Fitting a minibinder to the strands of a Saccharibacteria protein

The surface covered here is a patch of beta strands and an adjoining loop, where leucines, phenylalanines and a proline lie beside a lysine and a glutamine. It belongs to a pyridoxamine 5'-phosphate oxidase N-terminal domain-containing protein from unclassified Candidatus Saccharibacteria. The binder has 68 residues and three helices. All the structures and binding effects below are computed, and none has been measured.

Target sequence: MKRLNGMKWKYSPSPSAVRVAMAALEPTSPKEFLQQATHIIVAVVDDEGKPWAVPLGLKSYKHRTFQWFSAVDTVHSRAIARNPEVAVTAYMADPTYGVCARAHAKKQLTLPGGFALYSAEIYEAWYNTGKRIKTNIDVKDL

Starting binder: EEEEVSFEILKDFVIFLYKMSDGGDPDFYELIQEQIEDFRENIGSDEEEEKEFLKNRLEEHRELFKDV

Modelled complex:
Amino acid sequence: MKRLNGMKWKYSPSPSAVRVAMAALEPTSPKEFLQQATHIIVAVVDDEGKPWAVPLGLKSYKHRTFQWFSAVDTVHSRAIARNPEVAVTAYMADPTYGVCARAHAKKQLTLPGGFALYSAEIYEAWYNTGKRIKTNIDVKDL
Amino acid sequence: EEEEVSFEILKDFVIFLYKMSDGGDPDFYELIQEQIEDFRENIGSDEEEEKEFLKNRLEEHRELFKDV
């Protein structure tokens, strides 16, 4: 009878394969998390100087920048026209995990029907993994 | 000055409008994608012609999008 030891020793995952498997068991990296996001919440200061937050469906996320479409006369769109400073959060179905960010938003492109393409570029961000202290993200990694 | 509208931006904008007007029906989204692909196969590969086609579809459906 042949022992299985020779077959076991001949098949071993590489160190790279082990690291990939371990990464799959850990929370998504901030960049990978944002690349998978379908929605964000944008917080602004409205016409009265009060906080206002709105969920937005994303067109895209690339290179620290979110993009979405909105009518130009919404509360958040008017707020962005006055002040580019916004807060952004994104979360998964398990809201324990998410990204909190500060960004500068702008109207990037006018579109028909009173719509526009908006963008928000992250300049500070934190990753929430359900711990009491959020981890600061180096925005170069986003 | 603003950036010129690219075909990809216009396509994504049209898709956004249809999703909002139809409550995000996946079959409607797939139909729009099929219409864009059919346009490319039958009209040509010229980006300006594709942009004009999408602009015309947007105008034909303007009333559907007025509440978005």

At the start, the binder's first helix lays I9 against target L109 and sets F13, F16 and L17 around target F115, while its D12 forms a salt bridge with target K59. The binder's N-terminal tail runs along target residues 108 to 111. Each variant swaps a few binder residues in the parent sequence, meaning the best design so far, and is compared with it.

By the model's reckoning, the E3Q/I9R/F16Y variant is a far weaker binder than the parent sequence. Binder E3 had hydrogen bonded to target Q108, I9 had rested on L109, and F16 on F69 and F115. The variant has no reliable placement, so its contacts are unknown. A charged arginine and a tyrosine hydroxyl could both be costly on this greasy surface, but neither is tested alone.

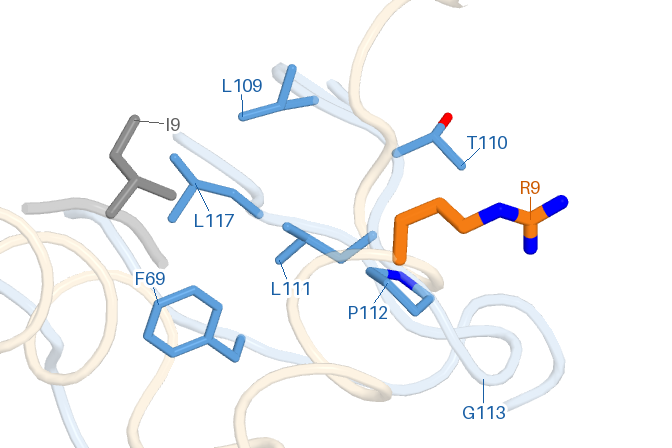
I9R near target F69, L109 and L111, with the old side chain in gray, the new one in orange and target residues in blue. Each close-up shows one of several predicted models, with close polar atoms joined by dashes; the text goes by what most predictions agree on, which may be fewer bonds.

Carrying E2I/F16V, the modelled complex appears less stable, and its geometry is uncertain. Isoleucine lacks the carboxylate of binder E2, a residue that hydrogen bonded to target T110. Valine is probably too short to span target F69 and F115 as F16 does. The parent sequence stays.

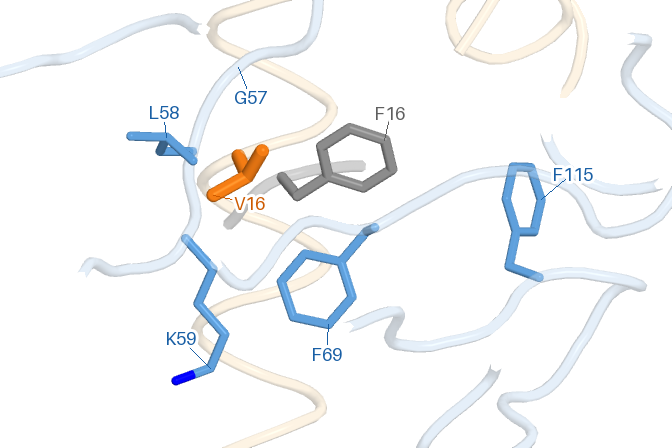
F16V with target K59, F69 and F115.

Introducing Q35T/D38E is predicted to raise binding. Neither position in the second helix had a steady contact, but now binder T35 sits against target P112 and E38 grazes it. Threonine's methyl group plausibly suits the nonpolar proline ring. Binder E2, V5 and F13 give up packing against target T110, L111 and P112, respectively. Both swaps enter the parent sequence.

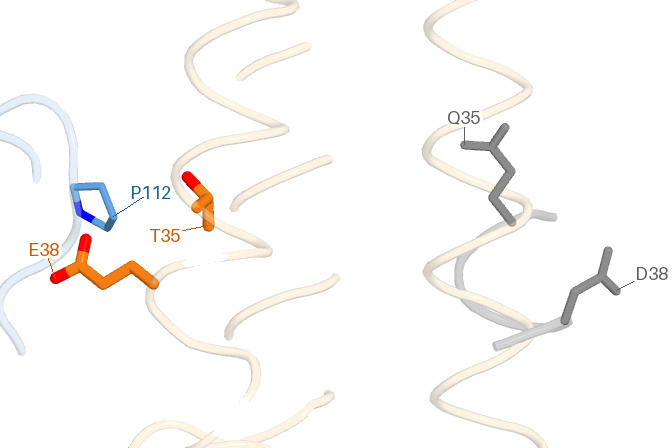
Q35T and D38E with target P112.

After E8R/R57K, the computed affinity is lower, and the model cannot settle on a binding position. Binder E8 had brushed target K59, while R57 had no regular contact. Arginine at position 8 would put a positive charge near that lysine, so repulsion is one possible cause. Both swaps are dropped.

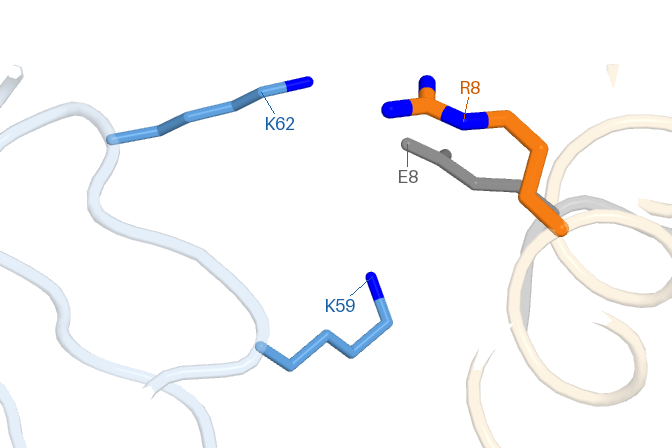
E8R with target K59 and K62.

Once E2I/L17Y/T35Y is in place, binding is expected to decrease. These binder positions had touched target L109, F115 and P112, in that order. Two compact side chains become bulky tyrosines, which may crowd the interface, though there is no trustworthy structure to check. E2I has now appeared in two rejected variants, always with other swaps, so its own effect is unknown.

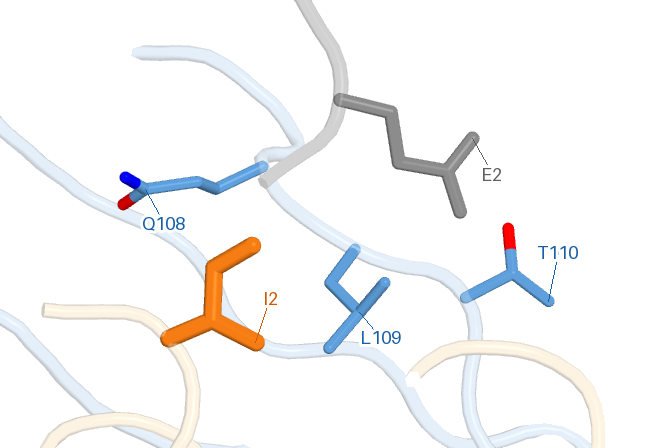
E2I with target Q108, L109 and T110.

The E1A/E2N variant is, by the model's estimate, about as good a binder as the parent sequence. Binder N2 leans on target L109 just as E2 did, and position 1 trades a glancing touch on K106 for equally light ones on K107, Q108 and L109. The tip of the tail seems not to need its two negative charges. With no clear gain, the parent sequence is unchanged.

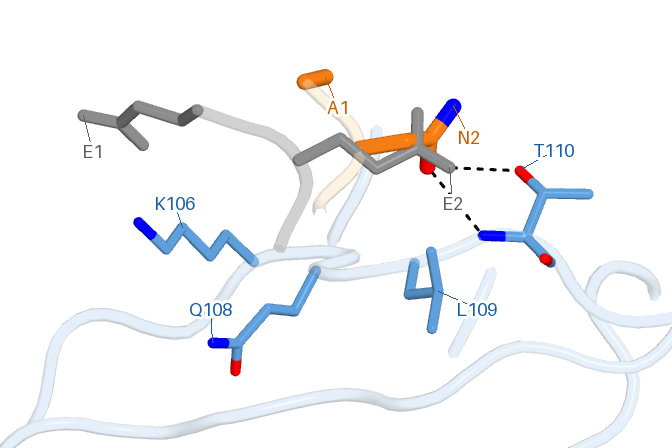
E1A and E2N with target K106, Q108, L109 and T110.

With L31K/E49Q, the predicted complex looks less stable. Binder L31 had covered target P112 and G113, whereas K31 holds no contact and the binder shifts. Position 49 stays off the interface throughout. The likeliest reading is that a charged lysine is a poor substitute for leucine against this small nonpolar turn. Neither swap is kept.

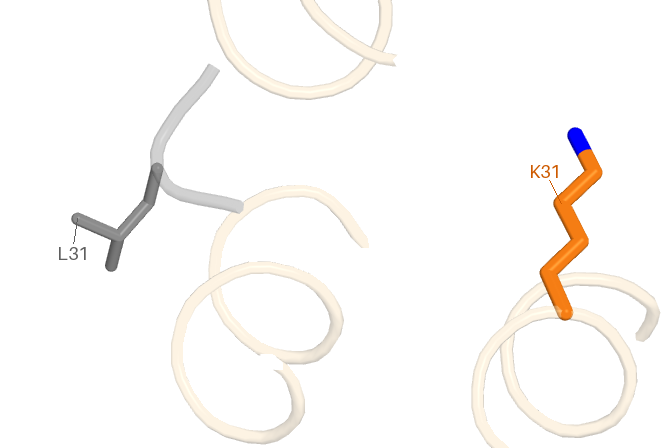
L31K, with no target residue close enough to be drawn.

Introducing E2M/E8Y/L31E should, in the model, lower binding sharply, and it leaves the binder's position unresolved. Binder L31 again gives way to a charge, this time negative, which fits the idea that target P112 and G113 prefer a nonpolar neighbor. But E2 on target L109 and E8 near target K59 change too, so the cause may be shared. The variant is discarded.

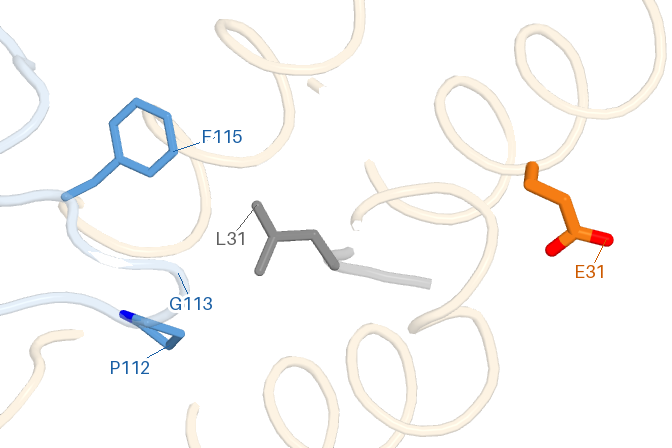
L31E with target P112, G113 and F115.

After E3D/V14L/R40I, the predicted affinity is higher. The shorter binder D3 keeps the backbone-to-backbone hydrogen bond with target Q108 but loses E3's other hydrogen bond and its packing there. L14 and I40, like their predecessors, make no lasting target contact. The binder shifts, perhaps because its helices fit together differently, but the contacts do not explain the gain. All three swaps carry forward.

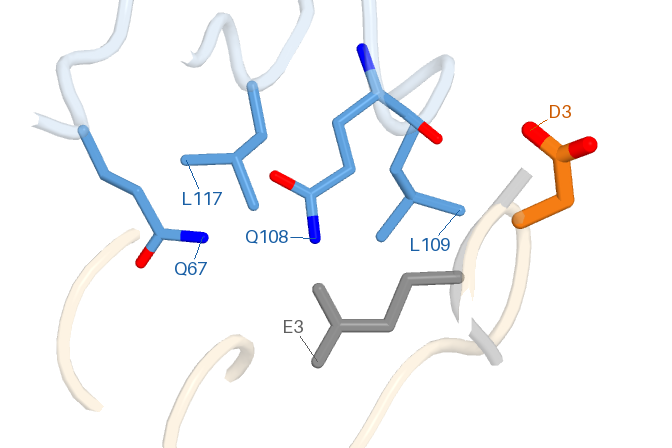
E3D with target Q67, Q108, L109 and L117.

With I32V/F39M considered next, binding is expected to increase. Binder M39 reaches target Y11, which F39 did not, while position 32 remains out of contact. As the binder moves, its F13 and E34 meet target P112 and its Y18 meets target L4. Flexible methionine may help the helices settle, although the pair shares the credit. This becomes the parent sequence.

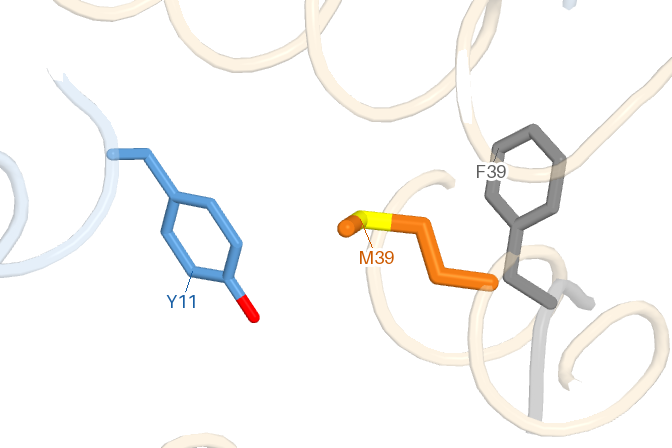
F39M with target Y11.

The model rates the D22V/N42M/H61Y variant a stronger binder than the parent sequence. Binder M42 lands on target P112, where N42 had no hold, plausibly because its long nonpolar side chain suits the ring. Position 22 makes no steady contact either way, and Y61 loses H61's contacts with target L4 and M7.

The binder shifts again, bringing its L17 onto target F115 and its T35 onto P112 and G113. Binder Y18 leaves target L4, and L31 leaves P112 and G113, so that leucine's role evidently depends on how the binder sits. The three swaps are kept.

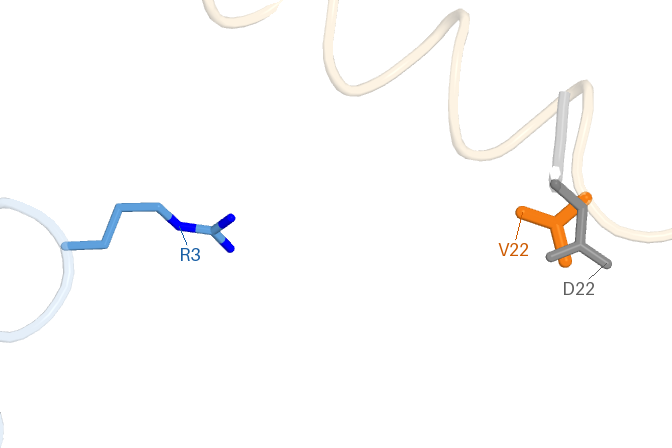
D22V with target R3.

Carrying K19N/S21A/E30R, the complex appears far less stable in the prediction. None of these binder positions grips the target before or after. Binder E2 even gains packing on target L109 and hydrogen bonds to T110, so the contacts cannot account for the drop. The parent sequence stands.

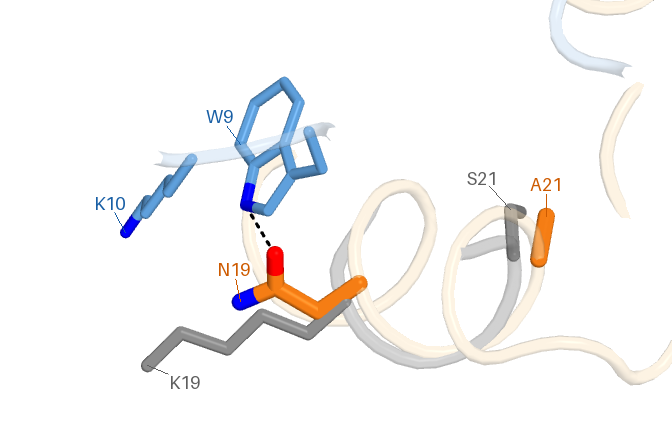
K19N and S21A with target W9 and K10.

Introducing D25G/F53E is predicted to cut binding steeply. Both positions lie off the interface, yet binder L31 loses target F115 and T35 loses G113. Trading a large aromatic for a charge in the third helix may weaken the binder's core, and glycine may loosen its loop. Binder E2 makes the same extra contacts as in the previous variant, again without rescuing the design, and the swaps are dropped.

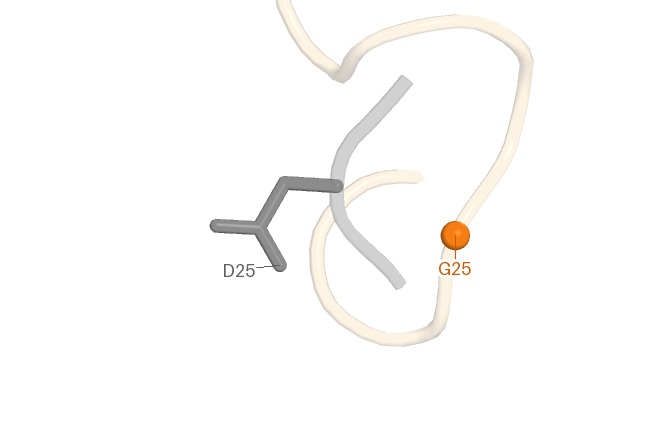
D25G, with no target residue within drawing range.

After D3N/I9F/L17E/M42I, the computed affinity is much lower, with no dependable model of the complex. Binder D3 had only skimmed target Q108 and L109, but I9, L17 and M42 had rested on L109, F115 and P112. A glutamate facing the F115 ring is a natural suspect, though added bulk at position 9 or shorter reach at 42 could also matter. None is retained.

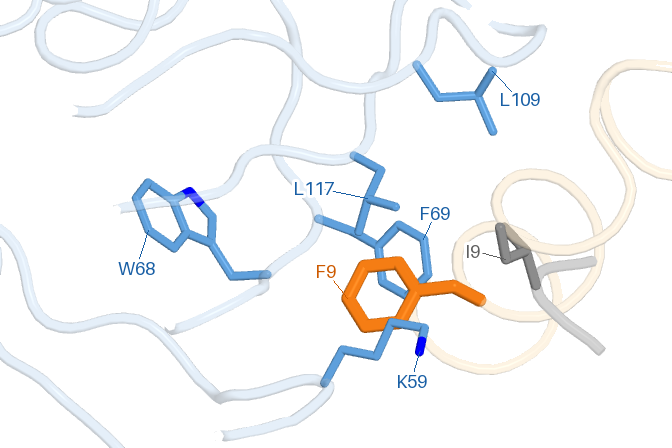
I9F with target K59, F69, L109 and L117.

Once E1S/G24A/E52K/E59K is made, binding is expected to increase. Position 1 loses its faint touch on target Q108, and the other three remain out of contact. Binder V5 regains target L111, while I9 leaves L109 and L31 leaves F115. These exchanges do not clearly explain the result. The swaps make a very acidic binder less negative and may stiffen a loop, either of which could help. All four join the parent sequence.

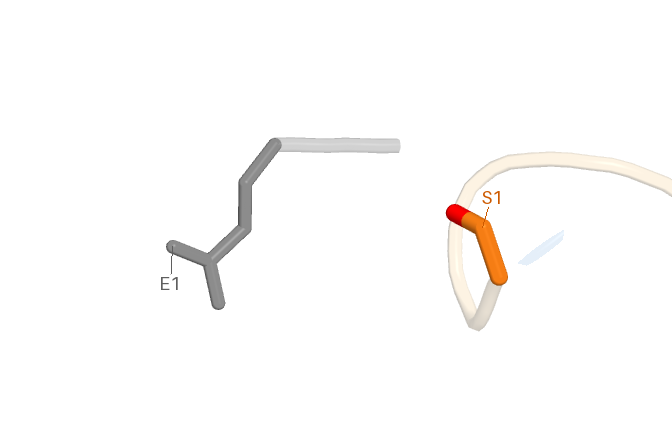
E1S, with no target residue near enough to show.

By the model's reckoning, the G44E/E50Q/E60K variant binds far more weakly than the parent sequence. None of these positions has a steady target contact in either design, yet the binder adopts a different placement. Glycine 44 may allow a turn between helices that glutamate resists, but that is conjecture. The variant is set aside.

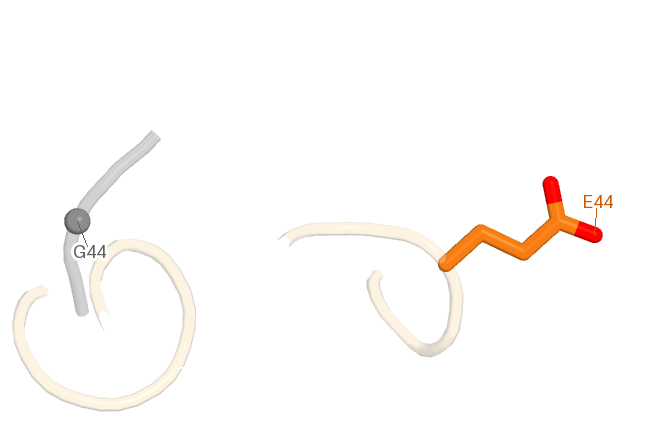
G44E, with no target residue close enough to appear.

Carrying K51M/N56E, the modelled complex appears less stable. Both third-helix positions stay clear of the target. Binder I9 picks up target L109 and L117 and L31 returns to F115, while V5 loses L111. Those changes offer no obvious reason for the decline, and the parent sequence is kept.

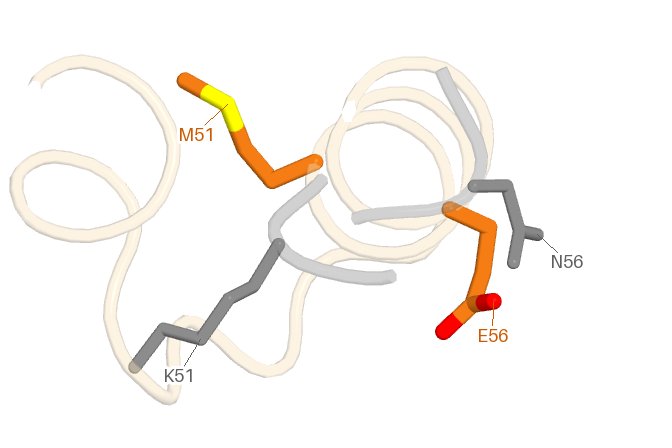
K51M and N56E, with no target residue close enough to be drawn.

The best design overall is therefore the one completed by E1S/G24A/E52K/E59K, which also carries Q35T/D38E, E3D/V14L/R40I, I32V/F39M and D22V/N42M/H61Y. It is predicted to bind far better than the start, and the model is confident in its interface.

Final binder: SEDEVSFEILKDFLIFLYKMSVGADPDFYELVQETIEEMIEMIGSDEEEEKKFLKNRLKEYRELFKDV

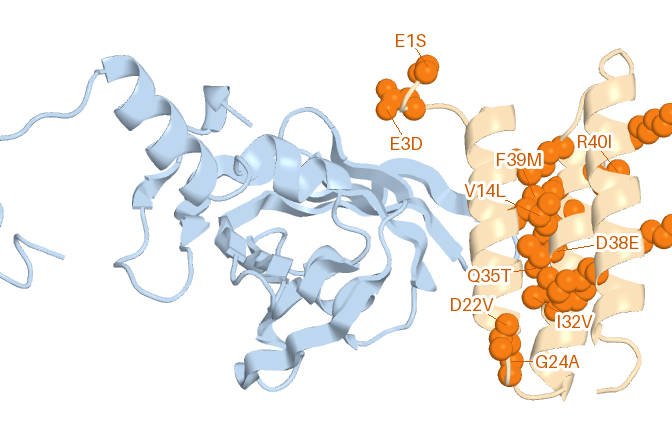
The whole final complex, with the target in pale blue, the binder in pale orange and side chains that differ from the start as orange spheres.

For this target, the predictions favor a nonpolar first-helix face over target F69, L111 and F115. Binder F13 touches all three and F16 bridges the two phenylalanines. I9 adds to the cover on F69, V5 on L111, and L17 and the second helix's F28 on F115. Beside them, the acidic binder D12 pairs with target K59, and a backbone hydrogen bond links binder E2 to target Q108.

They also favor a second helix that covers target P112 and G113, with leucine at binder position 31, compact threonine at 35, and the longer glutamate and methionine at 38 and 42.

The predictions disfavor variants that put a charge at binder positions 9, 17 or 31, replace F16, add bulk at 9, 17 or 35, or place arginine at 8 near target K59. Extra tail contacts do not guarantee a gain, and swaps away from the interface, including those at binder G44 and F53, can accompany large predicted losses. Because every swap came with others, these preferences are inferred from groups rather than established for single residues.